The surface covered here is a run of strands and flanking loops on a multi-ubiquitin domain-containing protein, with hydrophobic side chains in the middle and charged ones around the rim. A 63-residue minibinder lays its first helix across it, while its second helix touches the edge. Nothing was measured in a lab: the structures and the effect of each swap are all computed.

The target: MSNNEDKDHPGGGRGLGGNPGQGGEHGGGDDHGGGPDKTVNLFVNEKPVTVPDKKQTGLSIKQAAIAQHVPIQLDFVLSIERGGGKTELIGDDQKITVHDGDRFLAIPNDDNS

The starting binder: SPDGPNSPEYLARIYSKFLKKMGVWLKDGKKTGSMPDKEYKLALKIYKKAKKKYKKLLKAIAS

Each step makes one or more swaps in the current lead, the best binder so far.

What happens on swapping Met22 to Gln? This first-helix methionine rests on the target's Thr87 and Leu89. Predicted affinity is far higher, and the variant becomes the current lead. Glutamine keeps both neighbors, and contacts appear elsewhere, including binder Phe18 with target Thr87 and binder Lys53 with target Asp110. The gain may reflect how the whole binder settles.

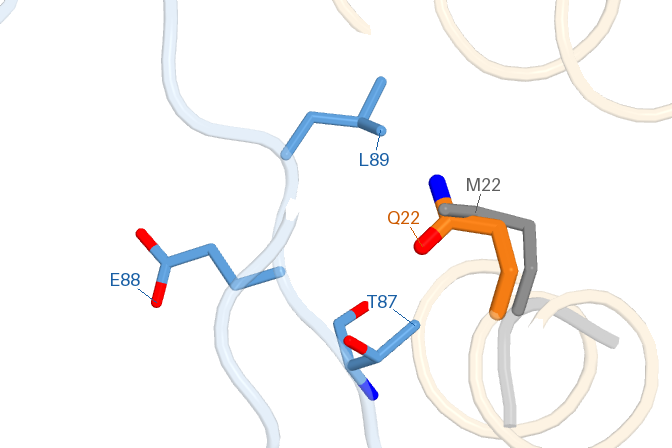
Met22 to Gln beside target Thr87, Glu88 and Leu89, with the old side chain gray, the new one orange and target residues blue. In every panel, a dashed line is a polar contact in that particular model; the discussion ignores those that don't recur across predictions.

How about Trp25 to Thr, one turn along? The tryptophan spreads over the target strand from Lys86 to Leu89. Computed binding drops sharply, and the swap is discarded. No reliable pose emerges, perhaps because a small threonine cannot replace the broad ring's coverage in this design.

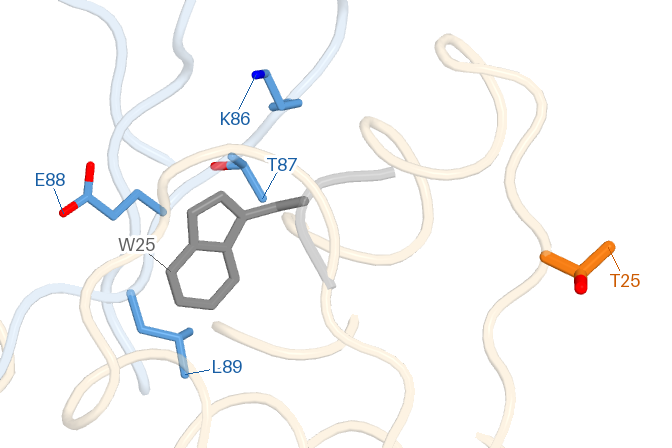
Trp25 to Thr, overlaid on the earlier pose, with target Lys86 through Leu89.

What if Trp25 to Thr comes with Ser7 to Asp and Asp28 to Glu? Trp25 covers that same strand, Ser7 has no steady partner, and Asp28 forms a salt bridge with target Lys86. The trio is strongly disfavored by the calculation and is dropped. The binder shifts, none of the new side chains holds a contact, and its Arg13 loses a salt bridge to target Glu46. Changing two neighbors of target Lys86 together may loosen that end of the helix.

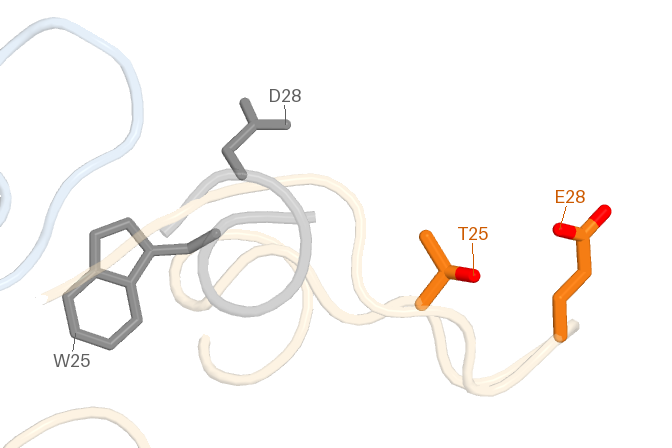
Trp25 to Thr and Asp28 to Glu, with the old binder overlaid on the new pose.

Where do Ile14 to Ser, Tyr15 to Trp and Lys53 to Met take the design? Ile14 lies against target Asn45 and Glu46, Tyr15 against target Ile107 and Pro108, and Lys53 against target Asp110. This variant is expected to be a much weaker binder, so the current lead stands. It cannot be placed with confidence. Lost packing at 14 or crowding at 15 could be responsible, but neither is tested alone.

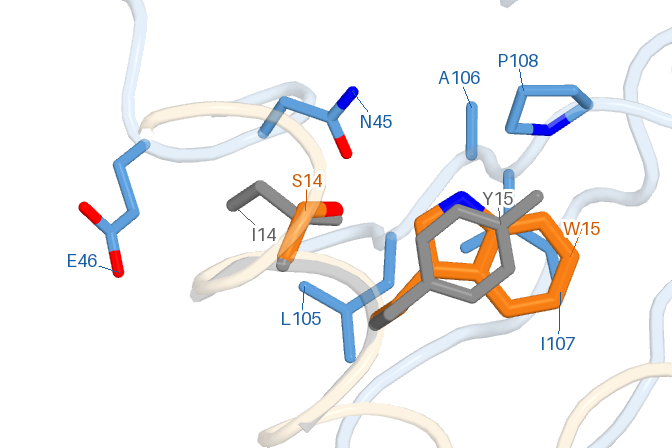
Ile14 to Ser and Tyr15 to Trp on the earlier pose, near target Asn45, Glu46, Ile107 and Pro108.

What comes of Pro2 to Phe, Pro5 to Ala and Phe18 to Ala? In the opening loop, Pro2 has no lasting contact and Pro5 grazes target Pro71, while Phe18 sits on the target's Thr87, Leu89 and Ile107. Predicted affinity is far lower, and the swaps are set aside. The pose becomes uncertain. Removing a ring from the hydrophobic center is the likeliest cause, though the prolines may also matter.

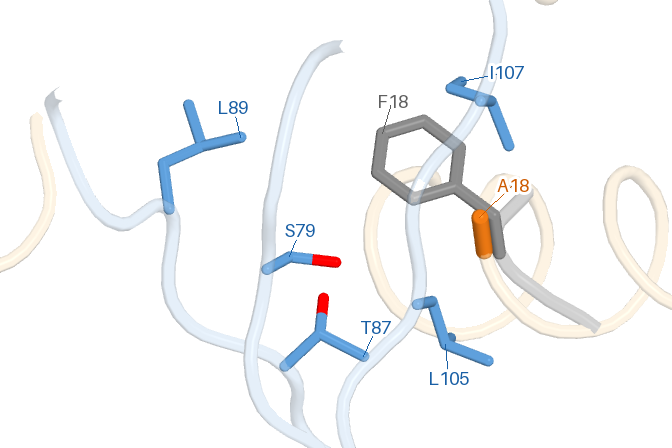
Phe18 to Ala among target Thr87, Leu89, Leu105 and Ile107.

How does Trp25 to Thr fare alongside Lys17 to Arg and Gly29 to Ala? Trp25 still spans target Lys86 to Leu89, Lys17 pairs with target Glu46 and leans on target Leu105, and Gly29 has no steady contact. Computed binding goes up, and all three swaps enter the current lead. Arg17 stays on target Leu105 but moves its salt bridge to target Glu81, despite the like charge of target Arg103 nearby. Thr25 touches target Lys86 and hydrogen bonds to the backbone of target Thr87. Since threonine alone is so costly, Arg17, the helix-friendly Ala29 or both apparently let it fit.

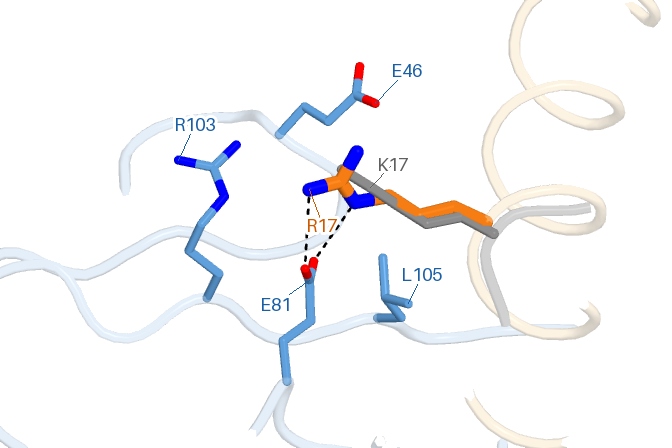
Lys17 to Arg with target Glu46, Glu81, Arg103 and Leu105.

What do Ala50 to Gln and Lys52 to Pro do in the second helix? Ala50 just brushes target Ile107, and Lys52 has no regular partner. The pair is predicted to destabilize the complex greatly and is not kept. Gln50 does pack against target Ile107 and hydrogen bond to the backbone of target Pro108, so the contacts do not explain the loss. Proline, which lacks the backbone hydrogen a helix relies on, is a plausible cause.

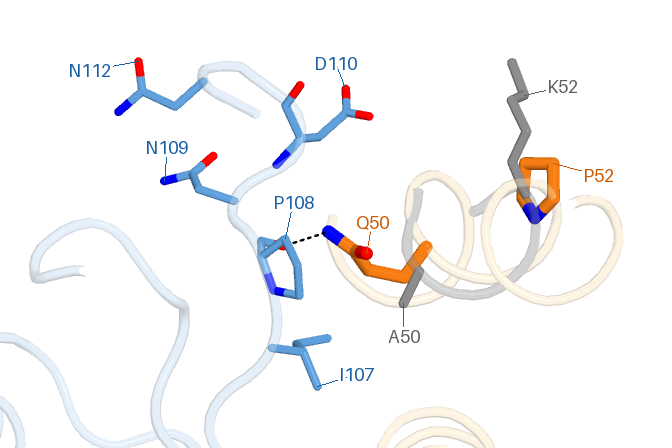
Ala50 to Gln and Lys52 to Pro near target Ile107, Pro108 and Asp110.

Does Pro5 to Gln change anything? In the current lead, this loop proline rests against target Pro71. Predicted affinity is about the same, and proline stays. Glutamine only skims that target residue, suggesting that close packing here contributes little.

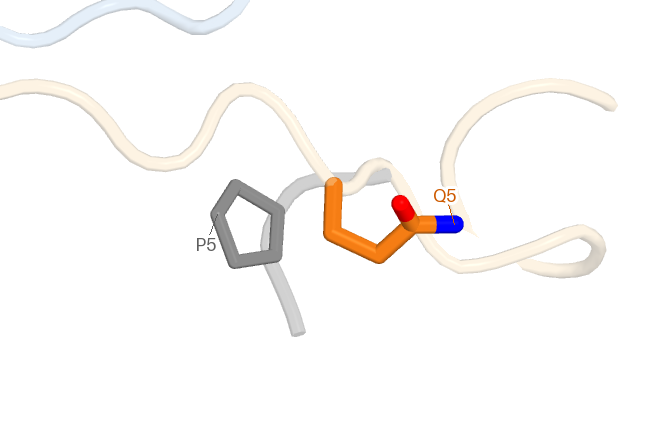
Pro5 to Gln, with the old binder superimposed on the new pose.

What follows from swapping Gln22 back to Met, together with Lys31 to Ala? Gln22 by now only grazes target Thr87 and Leu89, and Lys31 holds no target contact. The pair is favored by the calculation and becomes the current lead. Met22 packs against both target residues, and binder Val24 reaches target Gly85, though binder Lys53 loses a salt bridge to target Asp110. The preference at 22 may depend on its surroundings, with methionine fitting better once the bulky Trp25 is gone. Ala31 could also supply the gain.

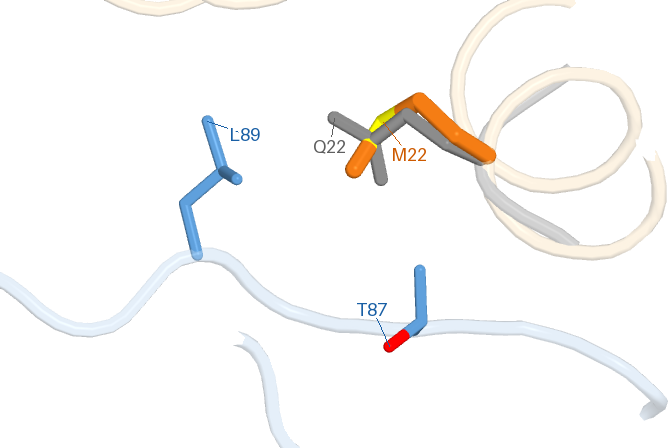
Gln22 to Met beside target Thr87 and Leu89.

And Met22 to Phe? The methionine lies on target Thr87 and Leu89. Computed binding goes down, so Met22 remains. The ring reaches the same pair, but binder Val24 and Thr25 lose their packing on target Gly85 and Lys86, and binder Lys49 loses its salt bridge to target Asp111. A rigid ring may nudge the binder out of place where a flexible chain can adapt.

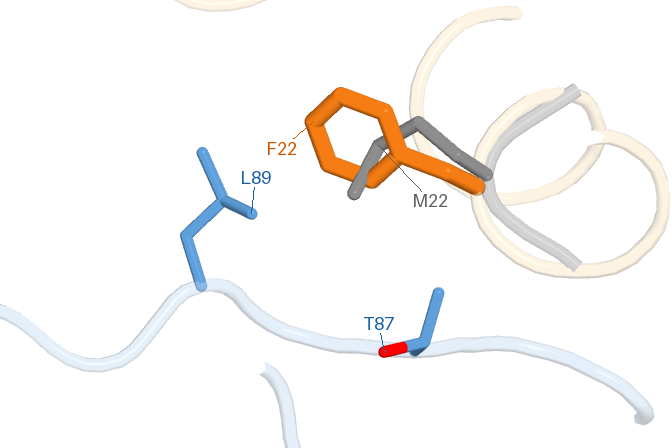
Met22 to Phe against target Thr87 and Leu89.

What is the effect of Tyr15 to Leu, Arg17 to Gly and Phe18 to Leu? On the target, the tyrosine covers Ile107 and Pro108, the arginine Glu81 and Leu105, and the phenylalanine Thr87, Leu89 and Ile107. The result is expected to be a far weaker binder and is rejected. It has no dependable pose. Two rings and a salt bridge go at once, and glycine tends to loosen helices, so several causes are possible.

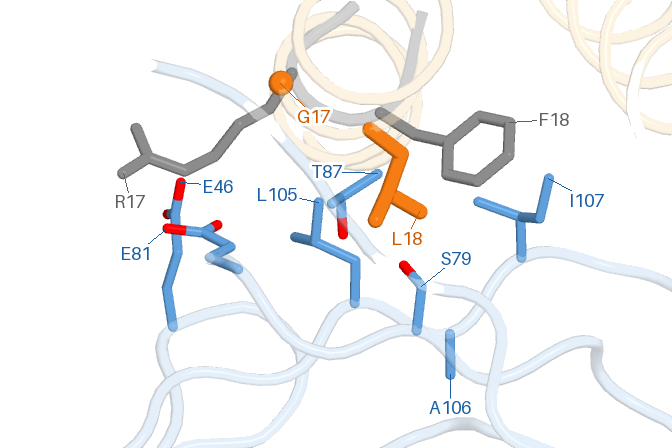
Arg17 to Gly and Phe18 to Leu on the earlier pose, with target Glu81, Thr87, Leu105 and Ile107.

How does the binder take Tyr10 to Met? The tyrosine hydrogen bonds to the backbone of target Asn45 and lies along target Lys47. Computed binding is essentially unchanged, and Tyr10 is retained. Methionine makes only glancing contact with target Asn45 through Lys47, so the hydrogen bond seems dispensable, perhaps because water can satisfy such groups at the rim.

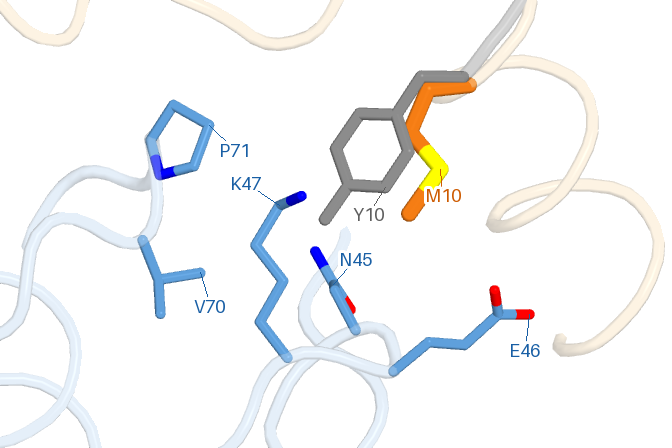
Tyr10 to Met near target Asn45, Glu46 and Lys47.

What about Ile14 to Val with Lys53 to Leu? Ile14 meets target Asn45 and Glu46, while Lys53 scarcely reaches target Asp110. Predicted affinity holds level, and the current lead is unchanged. Val14 still touches target Asn45, Leu53 finds target Asn109, and binder Tyr15 gains a hydrogen bond to the backbone of target Pro108. Valine probably preserves enough of isoleucine's branched, hydrophobic shape.

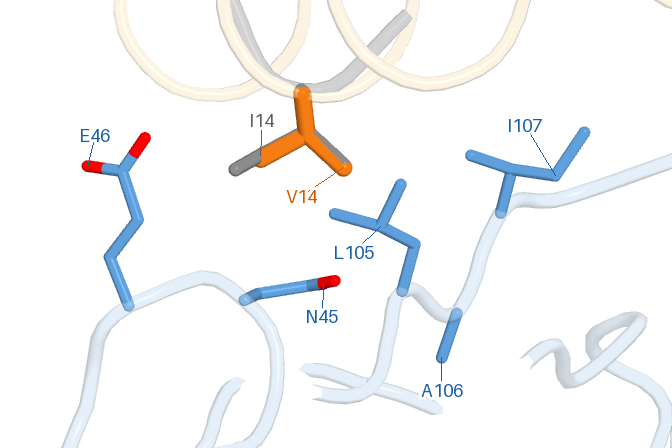
Ile14 to Val with target Asn45, Glu46 and Leu105.

How do Phe18 to Ile and Asp28 to Glu play out? Phe18 sits on target Thr87, Leu89 and Ile107, and Asp28 pairs with target Lys86. Computed binding falls steeply, and neither swap is kept. Glu28 preserves the salt bridge, but Ile18 touches target Leu105 and Ile107, leaving the other strand. Isoleucine may be too short to span the patch, although Glu28, also present in an earlier large drop, cannot be cleared.

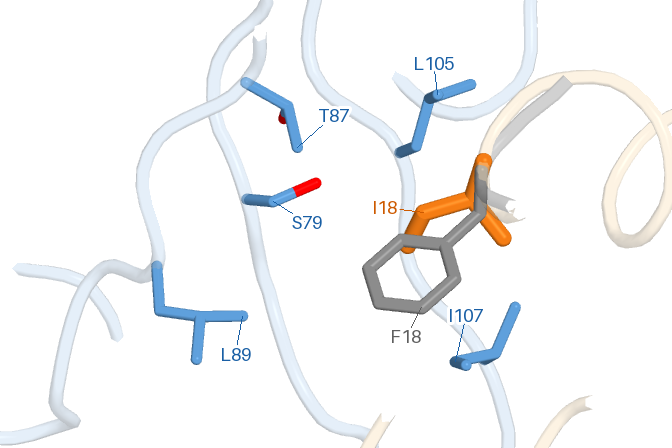
Phe18 to Ile among target Thr87, Leu89, Leu105 and Ile107.

What do Asn6 to Asp and Tyr10 to Leu bring? Asn6 brushes target Pro71, and Tyr10 engages target Asn45 and Lys47. The calculation has no real preference, so the current lead stays. Asp6 takes over from binder Pro5 against target Pro71, Leu10 makes only light contact, and binder Arg17 switches from target Glu81 to Glu46. These exchanges may roughly cancel.

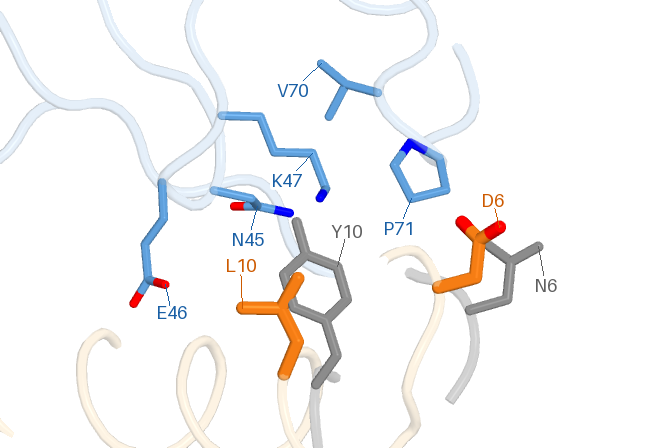
Tyr10 to Leu and Asn6 to Asp near target Asn45, Lys47 and Pro71.

What does Lys45 to Arg do? This second-helix lysine has no persistent contact with the target. Predicted affinity hardly moves, and the swap is not carried forward. Arginine finds no partner either, as seems reasonable for a like-charged exchange outside the interface.

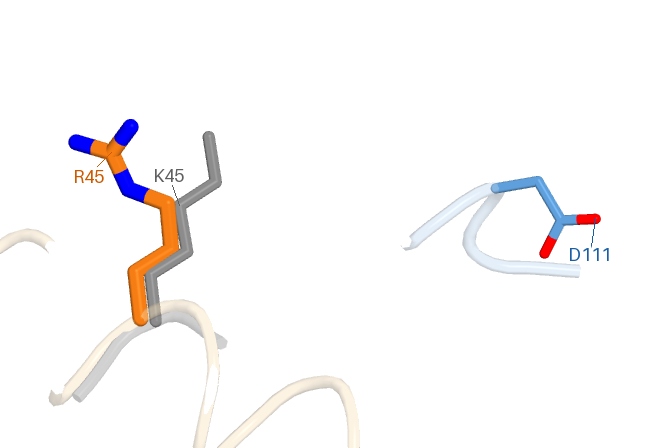
Lys45 to Arg with target Asp111.

How does the complex respond to Ala43 to Met and Lys53 to Met? Ala43 lightly touches target Leu89, as Lys53 does target Asp110. The pair is predicted to destabilize the complex and is left out. Met43 presses on target Leu89, and Met53 has no steady contact. Meanwhile binder Phe18 loses target Thr87, and binder Lys21 loses its salt bridge to target Glu81. Added bulk at 43 may displace the first helix, though the swap at 53 could contribute.

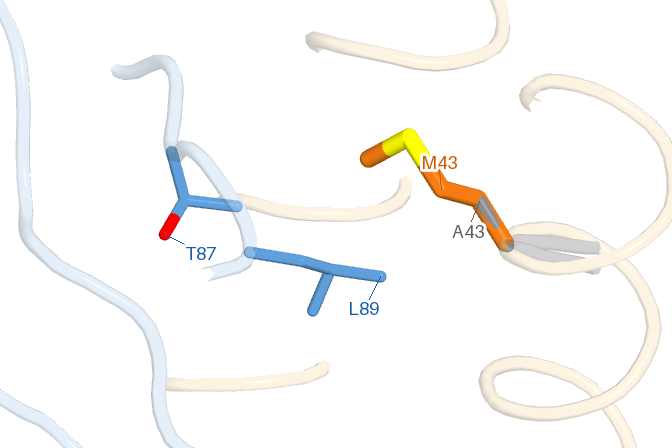
Ala43 to Met beside target Thr87 and Leu89, with the old binder overlaid on the new pose.

The best design overall comes from the step that restores Met22. It differs from the start by Lys17 to Arg, Trp25 to Thr, Gly29 to Ala and Lys31 to Ala. It has a confidently modelled interface and is expected to be a far stronger binder than the starting design.

Its sequence: SPDGPNSPEYLARIYSRFLKKMGVTLKDAKATGSMPDKEYKLALKIYKKAKKKYKKLLKAIAS

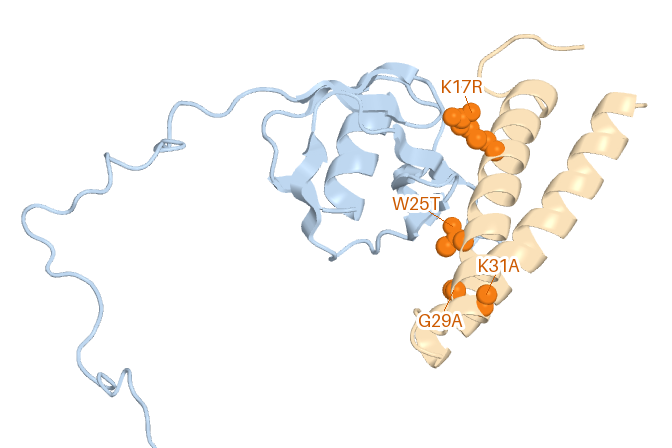
The final complex, with the target pale blue, the binder pale orange and side chains that differ from the start as orange spheres.

For this target, the predictions favor a helix with a hydrophobic center and charged flanks. Aromatic Phe18 spans target Thr87, Leu89 and Ile107, Tyr15 covers target Ile107 and Pro108, and a branched isoleucine or valine at 14 meets target Asn45. Every variant replacing either ring has far lower predicted affinity, though always with other swaps present. Around them, binder Arg13, Arg17 and Lys21 face target Glu46 and Glu81, binder Asp28 pairs with target Lys86, and binder Lys49 with target Asp111.

Binder positions 22 and 25 depend on context. Flexible side chains are favored at 22, with glutamine in the Trp25 design and methionine in the final one, and threonine at 25 is favored only in designs that also carry Arg17 and Ala29. Positions 5, 6, 10 and 45 tolerate the swaps tried. The predictions argue against shrinking the central rings or putting phenylalanine at 22 and, less certainly, against extra bulk at 43 or proline within the second helix.